# Side-chain changes at the interface of a nanobody and a response regulator

The target was a two-component system response regulator from unclassified Deltaproteobacteria, possibly a single domain of it: MSKIIIYDADRIIRMLYEMELSELGYDVICSEDVSRCLEMITEAEPDVVVIDRKIGTIDGIDWFSIIRKHFPSLPLILAAAYHLDGSNRQEEIVDFYASKTADLADLKAKISEALNLRR

The starting binder was a nanobody (VHH): QVQLVESGGGLVQAGGSLRLSCAASGATSGLLLMTWFRQAPGKEREFVAAVTWSRGRTTYLPSVKGRFTISRDNAKNTVYLQMSSLKPEDTAVYYCGGLYFDSSSFGDFMDYWGQGTQVTVSS

Predicted structure:
Amino acid sequence: MSKIIIYDADRIIRMLYEMELSELGYDVICSEDVSRCLEMITEAEPDVVVIDRKIGTIDGIDWFSIIRKHFPSLPLILAAAYHLDGSNRQEEIVDFYASKTADLADLKAKISEALNLRR
Amino acid sequence: QVQLVESGGGLVQAGGSLRLSCAASGATSGLLLMTWFRQAPGKEREFVAAVTWSRGRTTYLPSVKGRFTISRDNAKNTVYLQMSSLKPEDTAVYYCGGLYFDSSSFGDFMDYWGQGTQVTVSS
């Protein structure tokens, strides 16, 4: 069963993700505490990590870069509504960008694509 | 912007039933999840039930599971909370919440809340 860690600061958004993605058969772990990501990733051994743009740069710390450095082959997805621009550093570090949409379709598609990278 | 309006609260005797409604109006495209929370005097707001908008998946506070049913009518942008076997400890202001995609917050999801409706369960 594919395991996904998702970092997002909003409790209700985490509830939505857990409900929608578990229905697809994923083992989903959501957290607001990206500061413990290295420990959580080491312990859980997820197949994909999804990070909301806001939490991924909290307090001026670039958690995308930290995770990439410690887990070079772990698929990373940046979740946000828009691309910021064509030279956004976090978008260059991650494997996929997932648009936040009302139906979660893009996030679900990017998770599926990310899982194919693990094979 | 989204407006949420609750109705259906009131006074009911223990063991009784009540149906709450929450109607969403305004810019309601992008609705993802509707929720009910409640707050008794002197307590923190407590999650009660949620339903996903597209698929109708539900989850409940364990102490209300089997007694409360959340449902939705997508055509009317309305969610319901059918409460049965009511107990005095269910006395609270019930708040409807909606999780909504808001592109103006840099592509984040945003909560909207109603003003609440009082439910009072007497012994």
């Amino acid at each position: 069963m594919s395991k996904i860690i998702i970092y997002d600061a909003d409790r209700i958004i985490r509830m939505l993700y857990e409900m929608e993605l578990s229905e697809l058969g994923y083992d989903v772990i959501c957290s607001e505490d990206v500061s413990r990501c290295l420990e959580m990733i080491t312990e859980a051994e997820p197949d994909v990590v999804v990070i909301d743009r806001k939490i991924g740069t909290i307090d001026g710390i670039d958690w995308f870069s930290i995770i990439r450095k410690h887990f070079p082959s772990l698929p990373l997805i940046l979740a946000a509504a828009y691309h910021l621009d064509g030279s956004n550093r976090q978008e260059e570090i991650v494997d996929f960008y997932a648009s936040k949409t009302a139906d979660l379709a893009d996030l679900k598609a990017k998770i599926s694509e990310a899982l194919n990278l693990r094979r | 912007q989204v407006q949420l309006v609750e109705s259906g609260g009131g006074l009911v005797q223990a063991g009784g039933s009540l149906r709450l409604s929450c109607a969403a109006s305004g810019a309601t495209s992008g609705l993802l999840l509707m929720t009910w929370f409640r707050q008794a005097p002197g307590k923190e707001r407590e999650f009660v039930a949620a339903v996903t908008w597209s698929r109708g998946r539900t989850t409940y506070l364990p102490s209300v599971k089997g007694r409360f049913t959340i449902s939705r009518d997508n055509a009317k942008n309305t969610v319901y909370l059918q409460m049965s076997s009511l107990k005095p400890e269910d006395t609270a202001v019930y708040y409807c919440g909606g999780l909504y995609f808001d592109s103006s917050s840099f592509g984040d999801f945003m909560d909207y809340w109603g003003q609440g409706t009082q439910v009072t369960v007497s012994s």

The site centred on a helical stretch of the target from Arg11 to Leu24. It also included Lys54, Lys108 and the loop residues Asp10, Ala81, Tyr82 and Lys100 to Leu104. Numbering is sequential along each chain and follows no antibody scheme. No nanobody described here was made or assayed; all structures and binding effects were computed. Each mutant was built on, and compared with, the best design so far, termed the working design.

## CDR2 and CDR1 along the target helix

The change p.Thr59Val was expected to weaken the complex. In CDR2, Thr59 had rested against target Met19, whereas the mutant could not be placed reliably. Valine is similar in size, so the missing hydroxyl may have mattered, although the contacts did not show how.

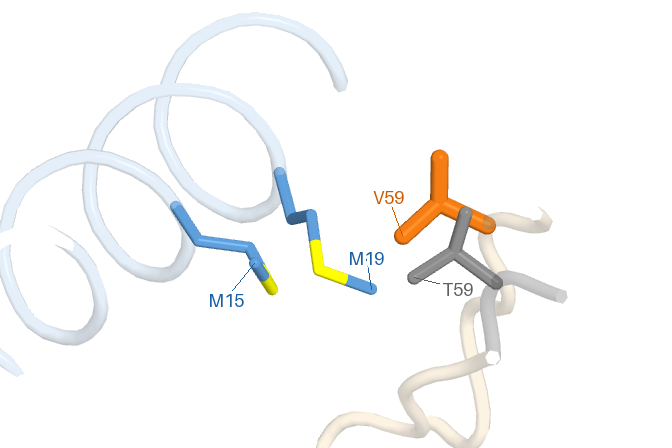
The p.Thr59Val change near target Met15 and Met19, with the old side chain gray, the new one orange and target residues blue. The close-ups each come from a single predicted structure, whose polar contacts are dashed; the text counts only contacts that most of the models share.

Applied to CDR1, p.Leu32Gly yielded a looser predicted binder. Leu32 had lain against target Leu16 and Ala102, and no dependable arrangement emerged with glycine. Removing the side chain probably both sacrificed packing and loosened the loop.

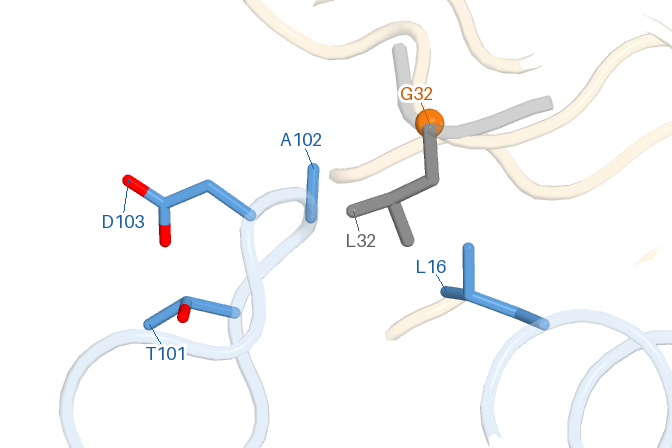
The p.Leu32Gly change with target Leu16, Thr101, Ala102 and Asp103.

## Around the target's Lys100 loop

With p.Phe101Leu, the nanobody was predicted to bind far more avidly. Phe101 in CDR3 had only grazed target Lys100, but leucine settled against Lys100, Thr101 and Ala102. A smaller, branched side chain apparently followed this loop better than a rigid ring. The mutant became the working design.

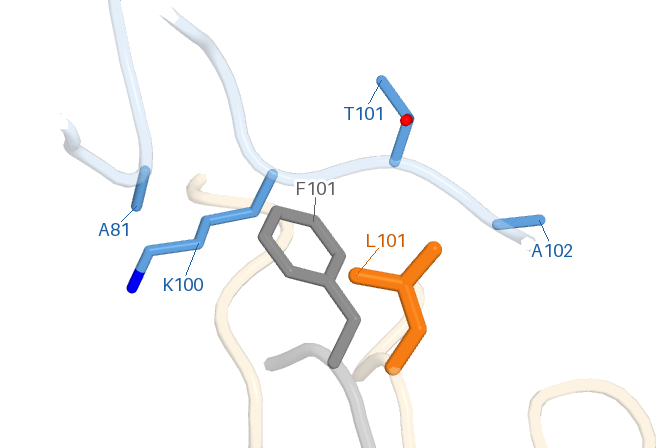
The p.Phe101Leu change with target Ala81, Lys100, Thr101 and Ala102.

The p.Leu32Ala mutant was expected to bind less tightly than the working design. Alanine touched target Ala102 where leucine had touched Leu16. Binder Phe109 also reached Ala102, but binder Leu101, Phe109 and Asp111 parted from target Lys100, Leu104 and Ile12, respectively. In this background, the shorter side chain seemed to unsettle CDR3.

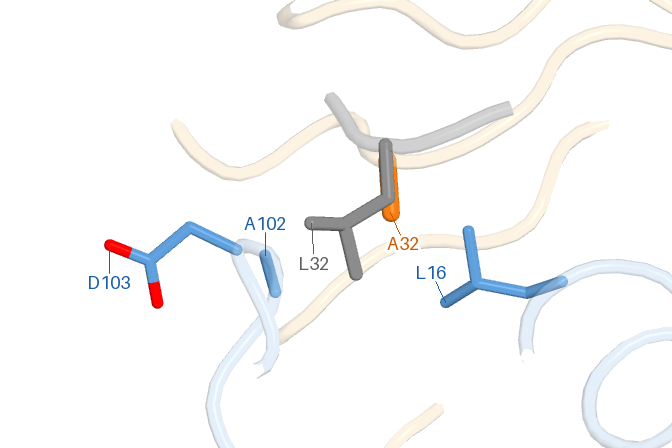
The p.Leu32Ala change with target Leu16, Ala102 and Asp103.

When p.Leu32Tyr was introduced, modelled binding was much weaker. Leucine's contact with target Leu16 gave way to a complex of uncertain geometry. The aromatic ring may have been too large for the space between the target's helix and loop.

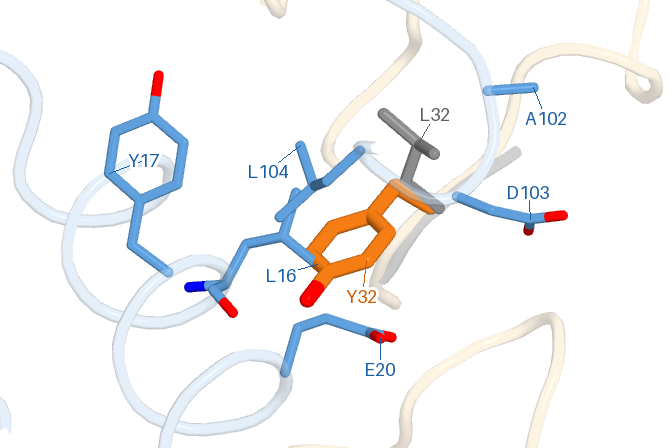
The p.Leu32Tyr mutant laid onto the earlier design's pose, with target Leu16, Tyr17, Glu20 and Ala102 to Leu104.

## Charged residues of CDR3 and CDR2

The computed consequence of p.Asp108Trp was a large loss in binding. Asp108 in CDR3 had formed salt bridges with target Lys54 and Lys100 and touched Ala81. Tryptophan, which is bulky and neutral, cannot form such bridges, and the mutant had no trustworthy binding mode.

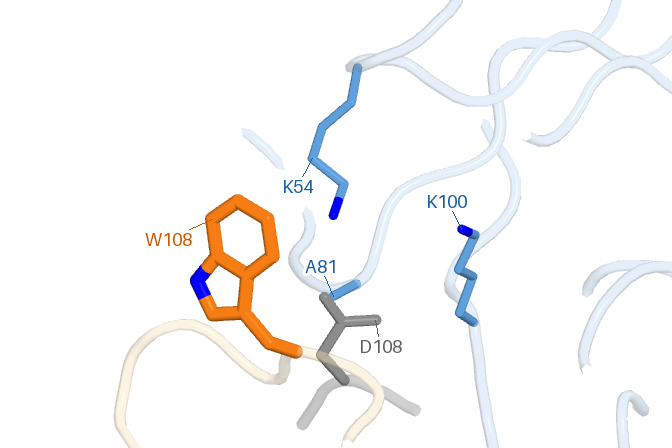
The p.Asp108Trp change with target Lys54, Ala81 and Lys100.

The change p.Arg57Ile was expected to strengthen the complex. Arg57 in CDR2 had formed a salt bridge with target Glu23. Isoleucine gave this up but lay across Met19, Glu20 and Glu23, while binder Thr52 gained contact with Glu20. Broader packing along the helix seemed worth more than the ion pair, and the change was carried forward.

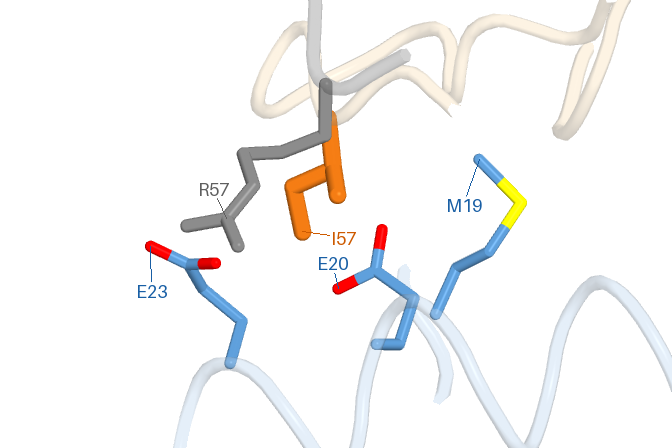
The p.Arg57Ile change with target Met19, Glu20 and Glu23.

Applied to this new working design, p.Asp108Gln yielded a far looser predicted binder. Both salt bridges disappeared, glutamine merely brushed target Lys54 and Ala81, and binder Phe109 left target Leu104. Since a polar amide and tryptophan both fared poorly, the negative charge was probably what this position needed.

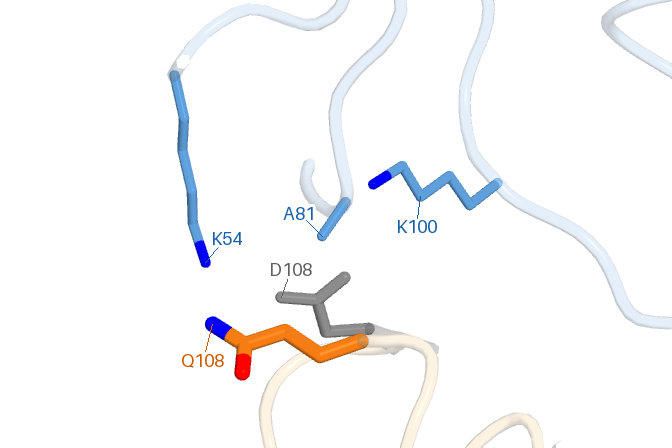
The p.Asp108Gln change with target Lys54, Ala81 and Lys100.

## The hydrophobic face around target Leu16

With p.Leu99Phe, the nanobody was predicted to bind far less avidly. Leu99 in CDR3 had fitted against target Ile12, Ile13 and Leu16, of which phenylalanine retained only Ile12. Binder Leu33 lost target Met15 and Leu16, and binder Phe37 lost Arg11. The ring apparently displaced the nanobody, and new hydrogen bonds from binder Thr52 and Ser54 to target Glu20 did not compensate.

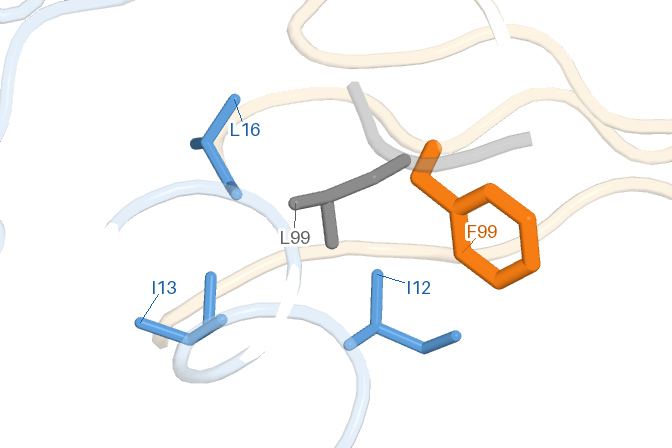
The p.Leu99Phe change with target Ile12, Ile13 and Leu16.

The p.Leu32Trp mutant was expected to bind much less tightly than the working design. Leucine had spanned target Leu16 and Ala102, whereas tryptophan left the nanobody's placement unresolved. As with tyrosine, crowding was the likely cause.

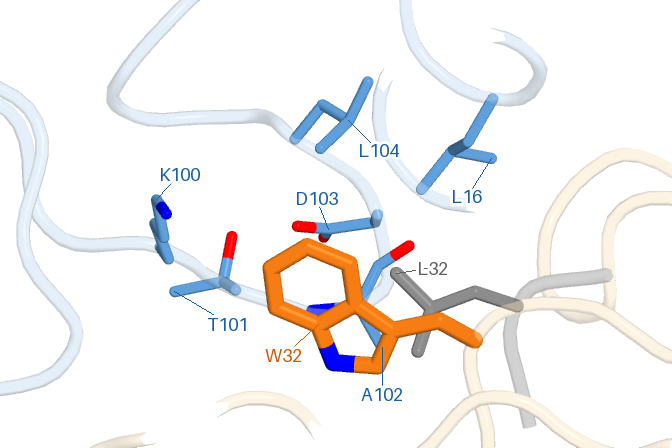
The p.Leu32Trp change with target Leu16 and Lys100 to Leu104.

When p.Leu32Ala was tried again, now alongside Ile57, modelled binding was stronger. Alanine kept contact with both target Leu16 and Ala102. Binder Thr52 reached Leu16 and hydrogen-bonded to Glu20, and binder Ser54 met Asp103, although binder Leu101 and Phe109 lost Ala102 and Leu104, respectively. The two backgrounds differed only at position 57, suggesting that the smaller side chain helped once isoleucine had reseated CDR2 on the helix. This mutant became the working design.

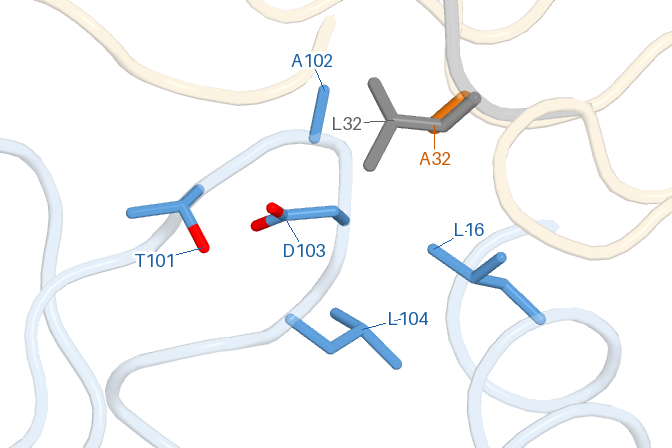
The p.Leu32Ala change with target Leu16 and Thr101 to Leu104.

## The CDR2 tip and CDR3

The computed consequence of p.Arg55Ser was little difference in binding. Arg55 in CDR2 had leaned against target Glu20, and serine made a hydrogen bond to it instead. The two interactions seemed roughly interchangeable, and arginine was retained.

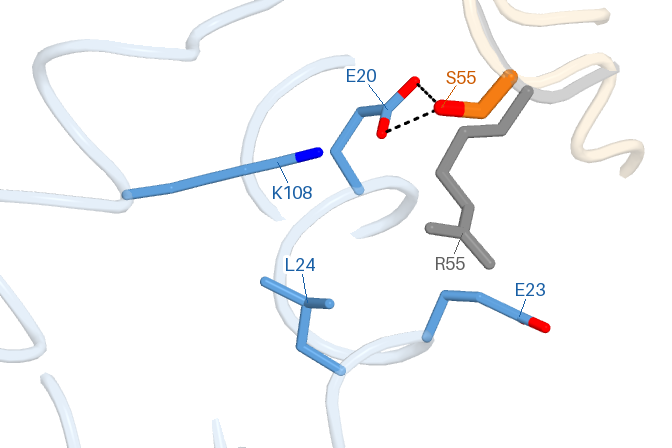
The p.Arg55Ser change with target Glu20, Glu23, Leu24 and Lys108.

The change p.Phe106Met was expected to leave the complex about as stable as before. Phe106 in CDR3 had skimmed target Ala81 and Tyr82, while methionine sat more closely against Tyr82. This apparently peripheral contact added little, and the change was not kept.

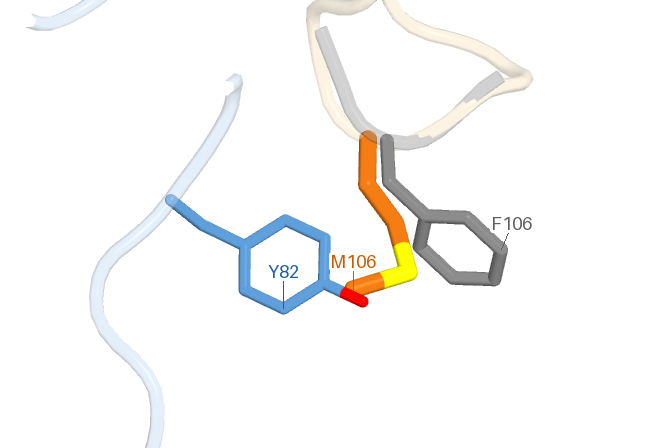
The p.Phe106Met change with target Tyr82.

Applied to CDR2, p.Ser54Ala yielded a binder predicted to be roughly equivalent to the working design. Alanine preserved the contact with target Asp103 but lost the hydrogen bond to Glu20. That bond was probably dispensable, perhaps because binder Thr52 offered another. Serine stayed in place.

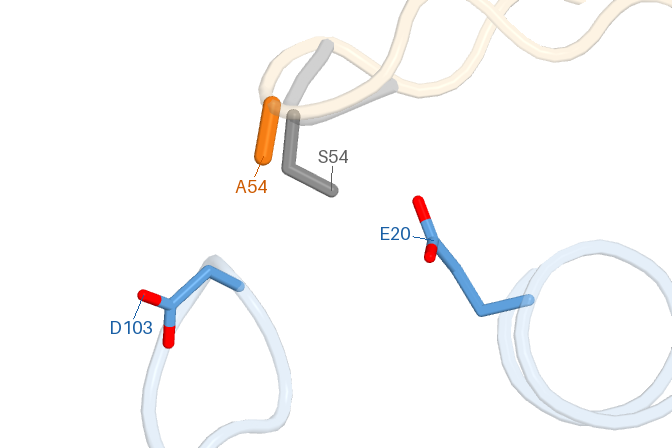
The p.Ser54Ala change with target Glu20 and Asp103.

With p.Phe109Leu, the nanobody was predicted to bind less avidly. Phe109 in CDR3 had touched target Ile13, Leu16, Lys100 and Ala102, but leucine reached only Ile13 and Lys100. The larger ring seemed necessary to fill the space between helix and loop.

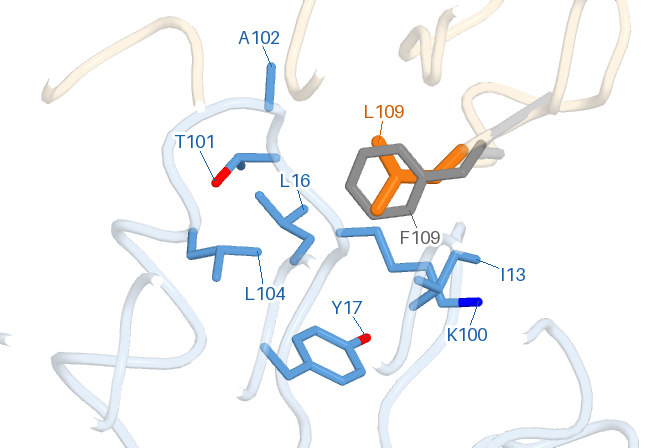
The p.Phe109Leu change with target Ile13, Leu16, Tyr17, Lys100 to Ala102 and Leu104.

## The interface as a whole

The best design combined p.Phe101Leu, p.Arg57Ile and p.Leu32Ala. Its interface was modelled with confidence, and its predicted binding far exceeded that of the starting nanobody.

Its sequence was: QVQLVESGGGLVQAGGSLRLSCAASGATSGLALMTWFRQAPGKEREFVAAVTWSRGITTYLPSVKGRFTISRDNAKNTVYLQMSSLKPEDTAVYYCGGLYLDSSSFGDFMDYWGQGTQVTVSS

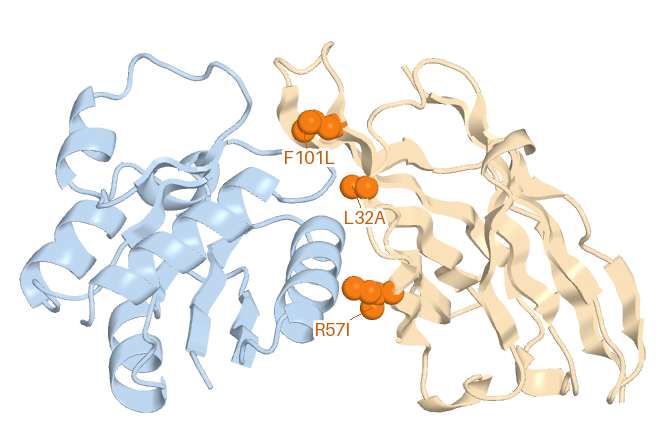
The final complex, with the target pale blue, the binder pale orange and the side chains that differ from the start as orange spheres.

The predictions favored closely fitted hydrophobic cover of target Ile12, Ile13, Met15, Leu16 and Met19, supplied largely by binder Leu33, Leu99 and Phe109, together with an aspartate at binder position 108 between target Lys54 and Lys100. Elsewhere on the binder, they preferred leucine at 101 against the target loop, isoleucine at 57 along the helix and threonine at 59. Alanine was best at 32, but only with Ile57 present. Positions 54, 55 and 106 tolerated the substitutions tried. The predictions argued against aromatic rings at 32, 99 and 101, glycine at 32, shrinking the side chain at 109 and, especially, removing the charge at 108.